User: The target is a DUF192 domain-containing protein from unclassified Halobacteriales, possibly just one domain of it, and the binder is a nanobody.

Target sequence: MEIVHQESGEPLATTVEIADTRLARARGLMFRQSIPDDDALVLSYDGQSTRRLHMLFVPFDIDAIWLADGVVQATKRLPAWIGHGRAVADTVVELPVGAADGVEPGDHVRLAQTGQSRSSHVQ

Starting nanobody: EVQLVESGGGLVQPGGSLRLSCAASGRTFSLFAMAWFRQAPGQEREFVAGILVGDGGTLYADSVRGRFTNSRDNSKNTLYLQMNSLRAEDTAVYYCAALDWDFEYPDNLLAIFAYWGQGTLVTVSS

Co-folded model of the target and the binder:
Amino acid sequence: MEIVHQESGEPLATTVEIADTRLARARGLMFRQSIPDDDALVLSYDGQSTRRLHMLFVPFDIDAIWLADGVVQATKRLPAWIGHGRAVADTVVELPVGAADGVEPGDHVRLAQTGQSRSSHVQ
Amino acid sequence: EVQLVESGGGLVQPGGSLRLSCAASGRTFSLFAMAWFRQAPGQEREFVAGILVGDGGTLYADSVRGRFTNSRDNSKNTLYLQMNSLRAEDTAVYYCAALDWDFEYPDNLLAIFAYWGQGTLVTVSS
């Protein structure tokens, strides 16, 4: 599974972790030492509402993308420990710093299966 | 509500060891994380170590990694900080803090923690 920025055709991440329970979303990236260059953590919610991110116990910077129905609502670079942000979203994508370069509000971002004829790095 | 009570502070020589305890009581089922902070005179309160209540994941400040061990008693809602190889710069009031599941996101790291103990003094001195 990968995350694709449709306007550029570029993958934002090729290894995707889904957090779709309240516990997993609350944990987020907390207590990890780093996030690998091709990884994403996807916070998946039921419905759209204001989704707040914090960087408490996250000792590295990240790029974050808020999505509503696959449409980018906001992007923000969040500094370690003190970063925070929010937007109305049903999905939040947390990425290594730099991965969201070139992604703008109004762009389209989707999750895609990588098991067909593409080179697979998801496993 | 949750109440936090620290204990175990005291005077210790450089190179010595000390174990701090933080007992949590009240509505502890709502807790998400617990942490140790410390404050030396004239300094801002700084993060020392944290632990996730559910799965026990731990994080340490760089200044204490390898010397301090954060742990939780599996049945008592008690957070421990084992401090080894103590140095003069570890002298501070140590505070236990806790964060529950529905925390707000203020602009201030310390304000995120809803519950704080009163602190326990650790003095590292010859």

Where is the site?

Advisor: It spans a helical stretch around target Leu23 and Arg27, strand residues Arg52 to His54 and His84, and loops that include Phe31, Leu56 and Trp81. Numbering runs sequentially along each chain, with no antibody scheme. All structures and outcomes here are computed predictions of the interface, not measurements.

User: The first trial is I112Y, in CDR3. What happens?

Advisor: It ranks far better than the starting design. With isoleucine, the nanobody has no reliably predicted placement on the target. With tyrosine, the ring rests against target Leu56, and its broad face plausibly helps seat the loop. I112Y becomes the baseline, the best design so far, on which the next mutation is made.

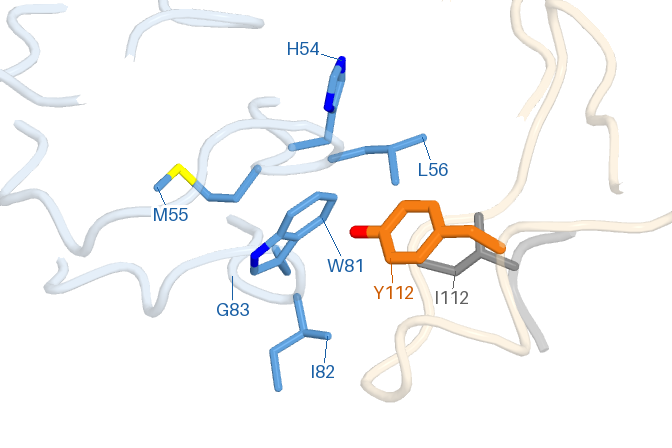
I112Y near target Leu56 and Trp81, with the old binder laid onto the new pose, the old side chain gray, the new one orange and target residues blue. The close-ups each come from a single predicted structure, whose polar contacts are dashed; the text counts only contacts that most of the models share.

User: What about L52F, in CDR2?

Advisor: This mutation is predicted to strengthen binding. Leucine already lies against target Arg27, Met30 and Phe31. Phenylalanine keeps those partners and reaches Leu23 and Ala26, while binder Trp101 also settles against Ala26. The larger ring seems to cover more of this mostly nonpolar patch. L52F joins the baseline.

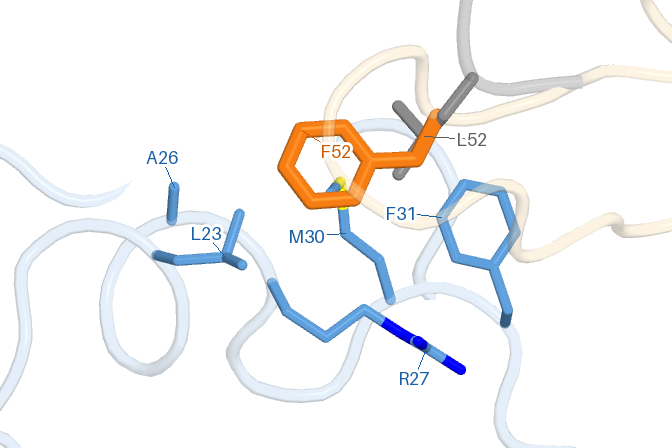
L52F with target Leu23, Ala26, Arg27, Met30 and Phe31.

User: And G54I, in the same loop?

Advisor: It scores above the baseline and is kept. Glycine, having no side chain, only grazes target Leu23, whereas isoleucine nestles against it. Shielding these greasy surfaces from water is the likely benefit.

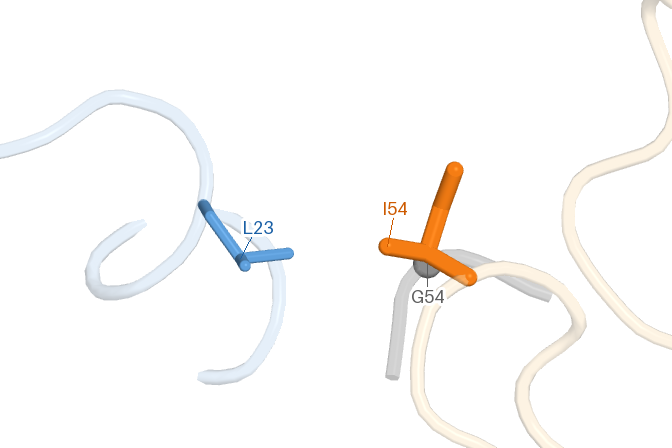
G54I beside target Leu23.

User: How does A33L in CDR1 fare?

Advisor: It ranks worse, so alanine stays. Alanine sits against target Phe57, and leucine adds Met30 and Leu56, but binder Phe113 loses its hold on Leu56. The extra bulk may crowd a neighbor that already fills the space well.

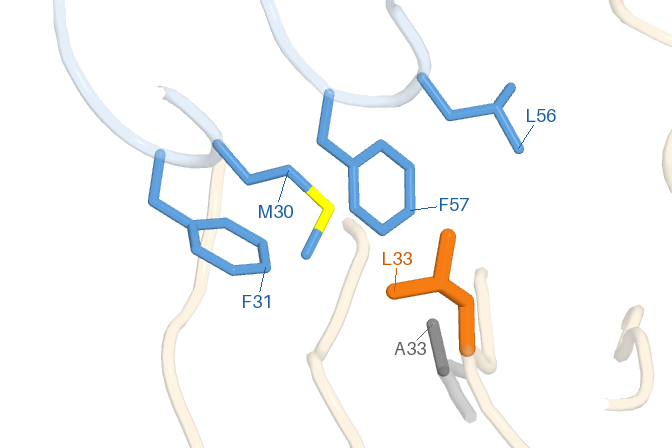
A33L among target Met30, Phe31, Leu56 and Phe57.

User: What does F113Y do in CDR3?

Advisor: It is predicted to destabilize the complex substantially, and is dropped. Phenylalanine presses against target Leu56 and Phe57, while tyrosine only brushes them. The added hydroxyl probably finds neither room nor a hydrogen-bond partner there, shifting the ring away.

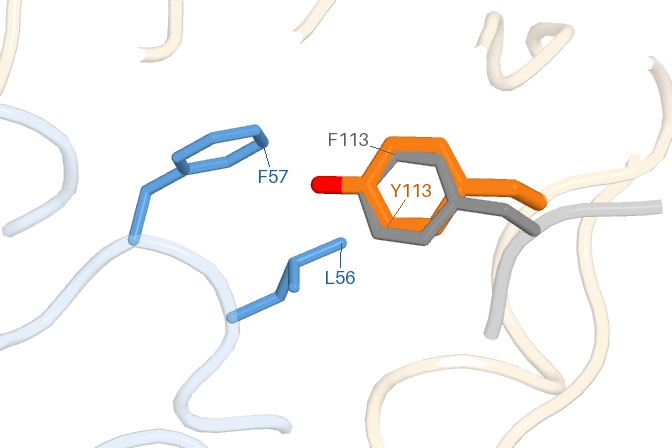
F113Y with target Leu56 and Phe57.

User: How about G57S, in CDR2?

Advisor: The ranking is essentially unchanged. Glycine skims target Arg27 and Phe31, and serine makes fuller contact with Phe31. Such a small side chain apparently adds too little to matter, and the baseline keeps glycine.

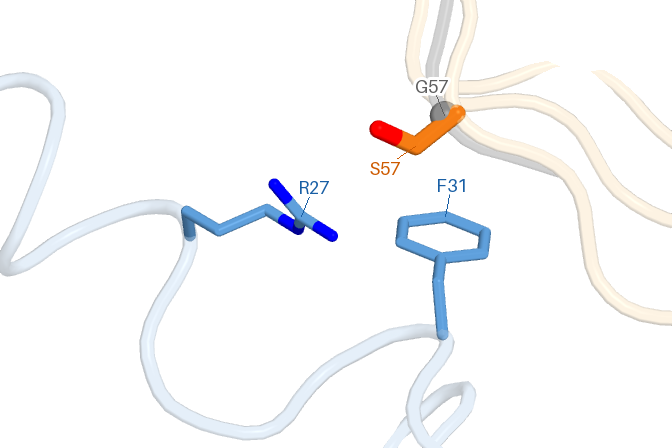
G57S near target Arg27 and Phe31.

User: What comes of L99G, in CDR3?

Advisor: It scores far below the baseline and is discarded. Leucine leans on target Leu56, but glycine makes no lasting contact. Binder Phe32 moves from target Met30 to Leu56, and binder Tyr112 gains a hydrogen bond to the backbone of target Trp81. Meanwhile, binder Phe52 and Trp101 lose target Leu23 and Ala26, respectively. Removing the side chain may leave a hollow that unsettles the surrounding loops.

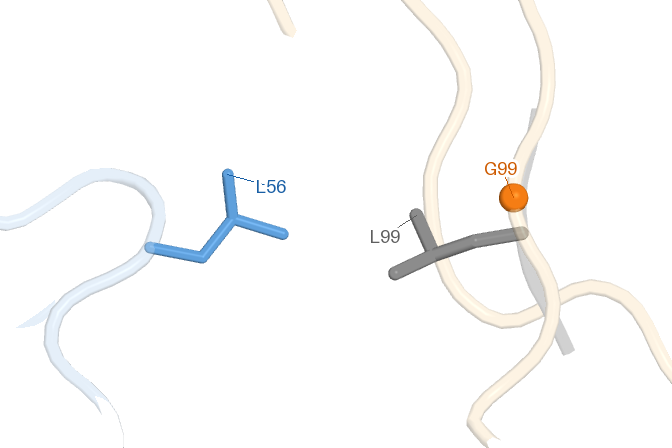
L99G beside target Leu56.

User: And I51V, in CDR2?

Advisor: It ranks about level with the baseline, which retains isoleucine. Both side chains have only a glancing contact with target Phe31, so trimming a carbon presumably costs the interface little.

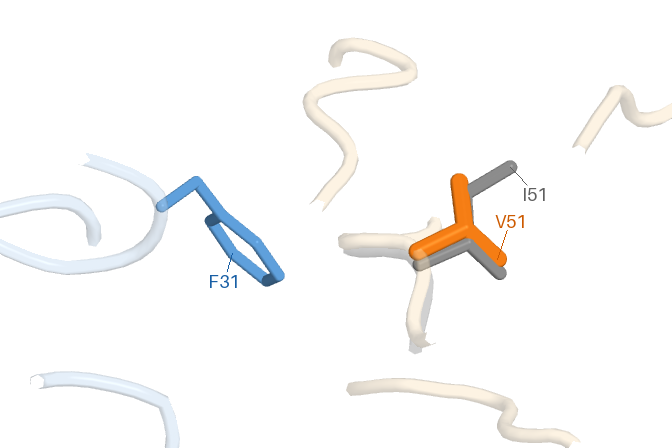
I51V near target Phe31.

User: What is the effect of E104D, in CDR3?

Advisor: Predicted binding hardly changes, and the mutation is not carried forward. Glutamate has no consistent partner on the target, while the shorter aspartate forms a salt bridge with target Arg52. The contacts don't explain why this brings no gain, though water often competes with exposed charge pairs.

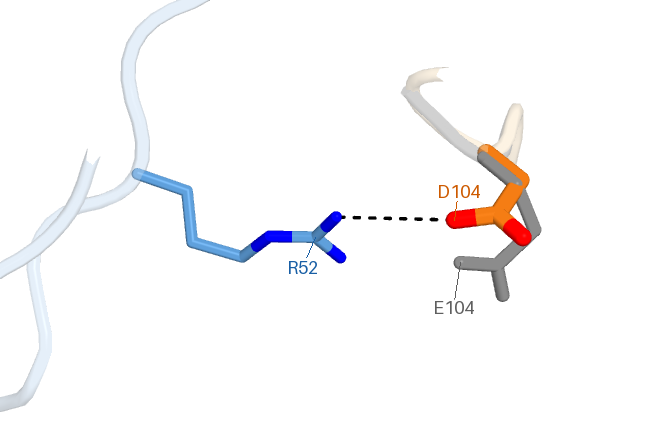
E104D with target Arg52.

User: What about its neighbor, with Y105Q?

Advisor: That is predicted to weaken binding sharply, so tyrosine remains. Tyrosine lies across target Arg52, Leu53, His54 and His84, and its backbone hydrogen-bonds to His84. Glutamine retains only the packing against His84. Binder Tyr112 picks up the bond to the target's Trp81 backbone, without making up the loss. A flat ring likely covers these strands in a way that a slim, flexible amide cannot.

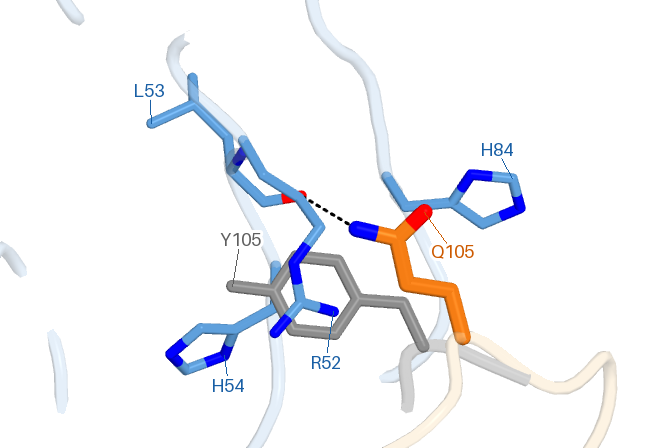
Y105Q with target Arg52, Leu53, His54 and His84.

User: How does F52I turn out, in CDR2?

Advisor: It ranks far worse and is set aside. Isoleucine still meets target Met30 and Phe31 but gives up Leu23 and Arg27, and binder Leu59 loses target Pro59. Together with the leucine result, this suggests that being hydrophobic is not enough here: the ring's reach and shape matter.

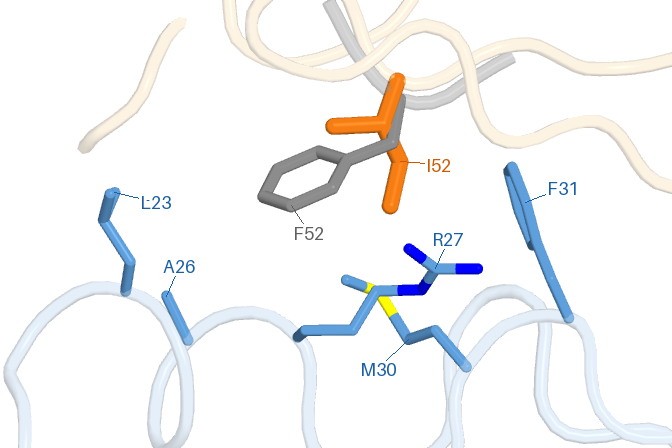
F52I with target Leu23, Ala26, Arg27, Met30 and Phe31.

User: What happens with D107N, in CDR3?

Advisor: It scores about the same, so aspartate is retained. Asparagine preserves aspartate's hydrogen bond to target His84, although the backbone bond from binder Tyr105 to that histidine disappears. The negative charge itself seems dispensable.

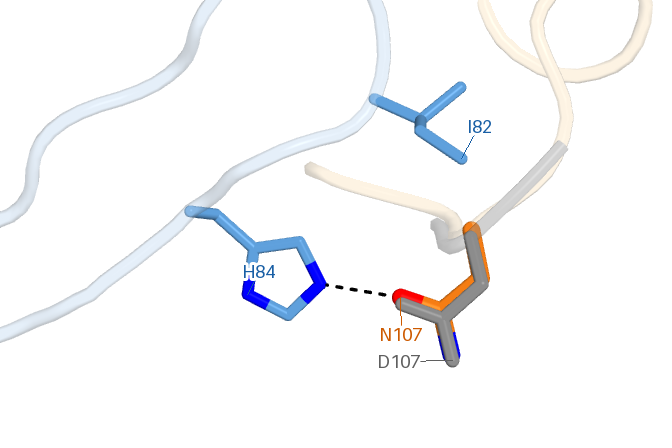
D107N near target Ile82 and His84.

User: And D107I?

Advisor: This one scores below the baseline and is not kept. Isoleucine cannot hydrogen-bond through its side chain, and it makes only faint contact with target Ile82 and His84. Binder Tyr112 gains the bond to the target's Trp81 backbone, and binder Tyr105 again loses its backbone bond. Since asparagine tolerates that same loss, the missing polar partner for His84 at position 107 is the likelier cause.

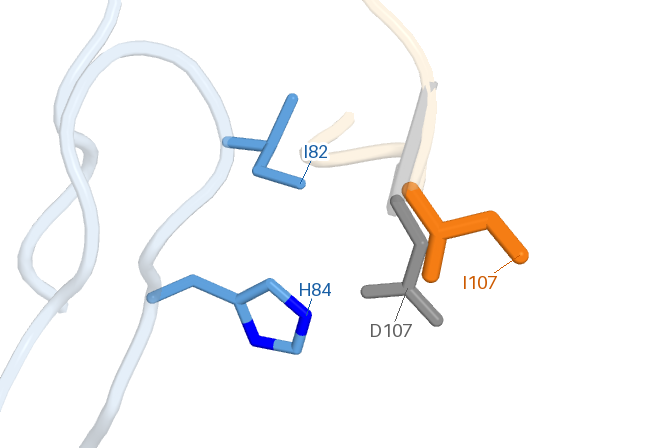
D107I near target Ile82 and His84.

User: How does Y112R compare, in CDR3?

Advisor: It is predicted to destabilize the complex greatly, and tyrosine stays. Arginine leaves target Leu56 to lie along Ile82 and hydrogen-bond to the backbones of Trp81 and Ile82. Binder Phe103 gains contact with Leu56, while binder Tyr105 loses target Leu53. The new polar bonds apparently cannot replace the ring's nonpolar fit.

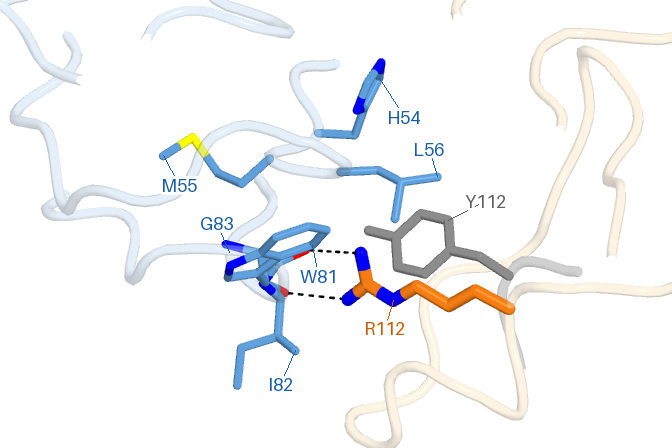
Y112R with target Leu56, Trp81 and Ile82.

User: And Y112E?

Advisor: Glutamate ranks far worse than the baseline and is also dropped. It gives up target Leu56 and finds no stable contact instead, while binder Tyr105 loses both target Leu53 and its backbone bond to His84. With either charge, and isoleucine too, faring poorly, this position appears to prefer an uncharged aromatic.

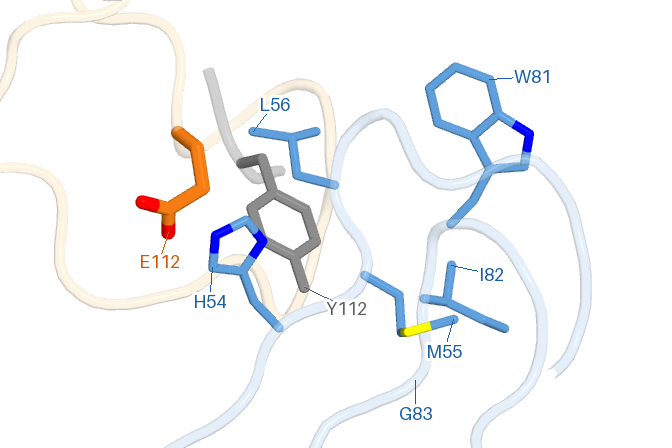
Y112E with target Leu56, Trp81 and Ile82.

User: Which design comes out best overall?

Advisor: The one carrying I112Y/L52F/G54I. It ranks far better than the start, and its interface is predicted with confidence.

Final nanobody: EVQLVESGGGLVQPGGSLRLSCAASGRTFSLFAMAWFRQAPGQEREFVAGIFVIDGGTLYADSVRGRFTNSRDNSKNTLYLQMNSLRAEDTAVYYCAALDWDFEYPDNLLAYFAYWGQGTLVTVSS

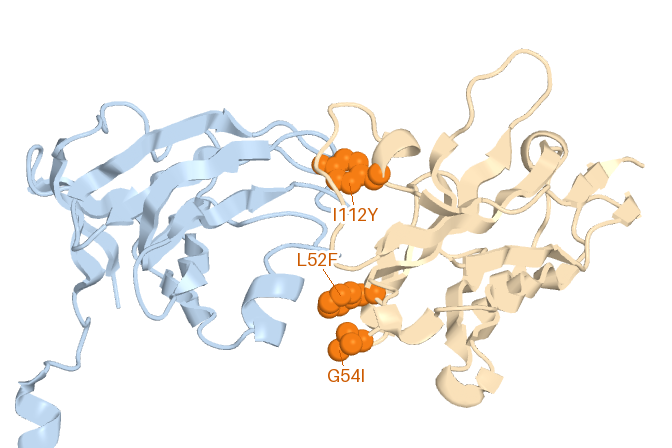
The whole final complex, with the target pale blue, the binder pale orange and the side chains that differ from the start as orange spheres.

User: What does this target want from a binder?

Advisor: The predictions favor well-fitted nonpolar side chains. Around target Leu56 and Phe57, that means binder Tyr112, Phe113 and Leu99, with a small alanine at 33. The target's helical stretch suits an aromatic at binder position 52 and a hydrophobic side chain such as isoleucine at 54. The target's strands suit binder Tyr105, with aspartate or asparagine at 107 to hydrogen-bond to target His84.

In the final model, binder Phe47, Leu59 and Leu109 also cover target Trp81, binder Asp55 forms a salt bridge with target Arg27, and binder Arg65 hydrogen-bonds to target Gln33, though no trial tests those positions. Binder positions 51, 57 and 104 tolerate the modest changes tried.

The predictions argue against charge at 112, a hydroxyl at 113, extra bulk at 33, a nonpolar residue at 107, and stripping away the side chain at 99 or the rings at 52 and 105. New contacts are no sure gain, especially when they displace existing packing.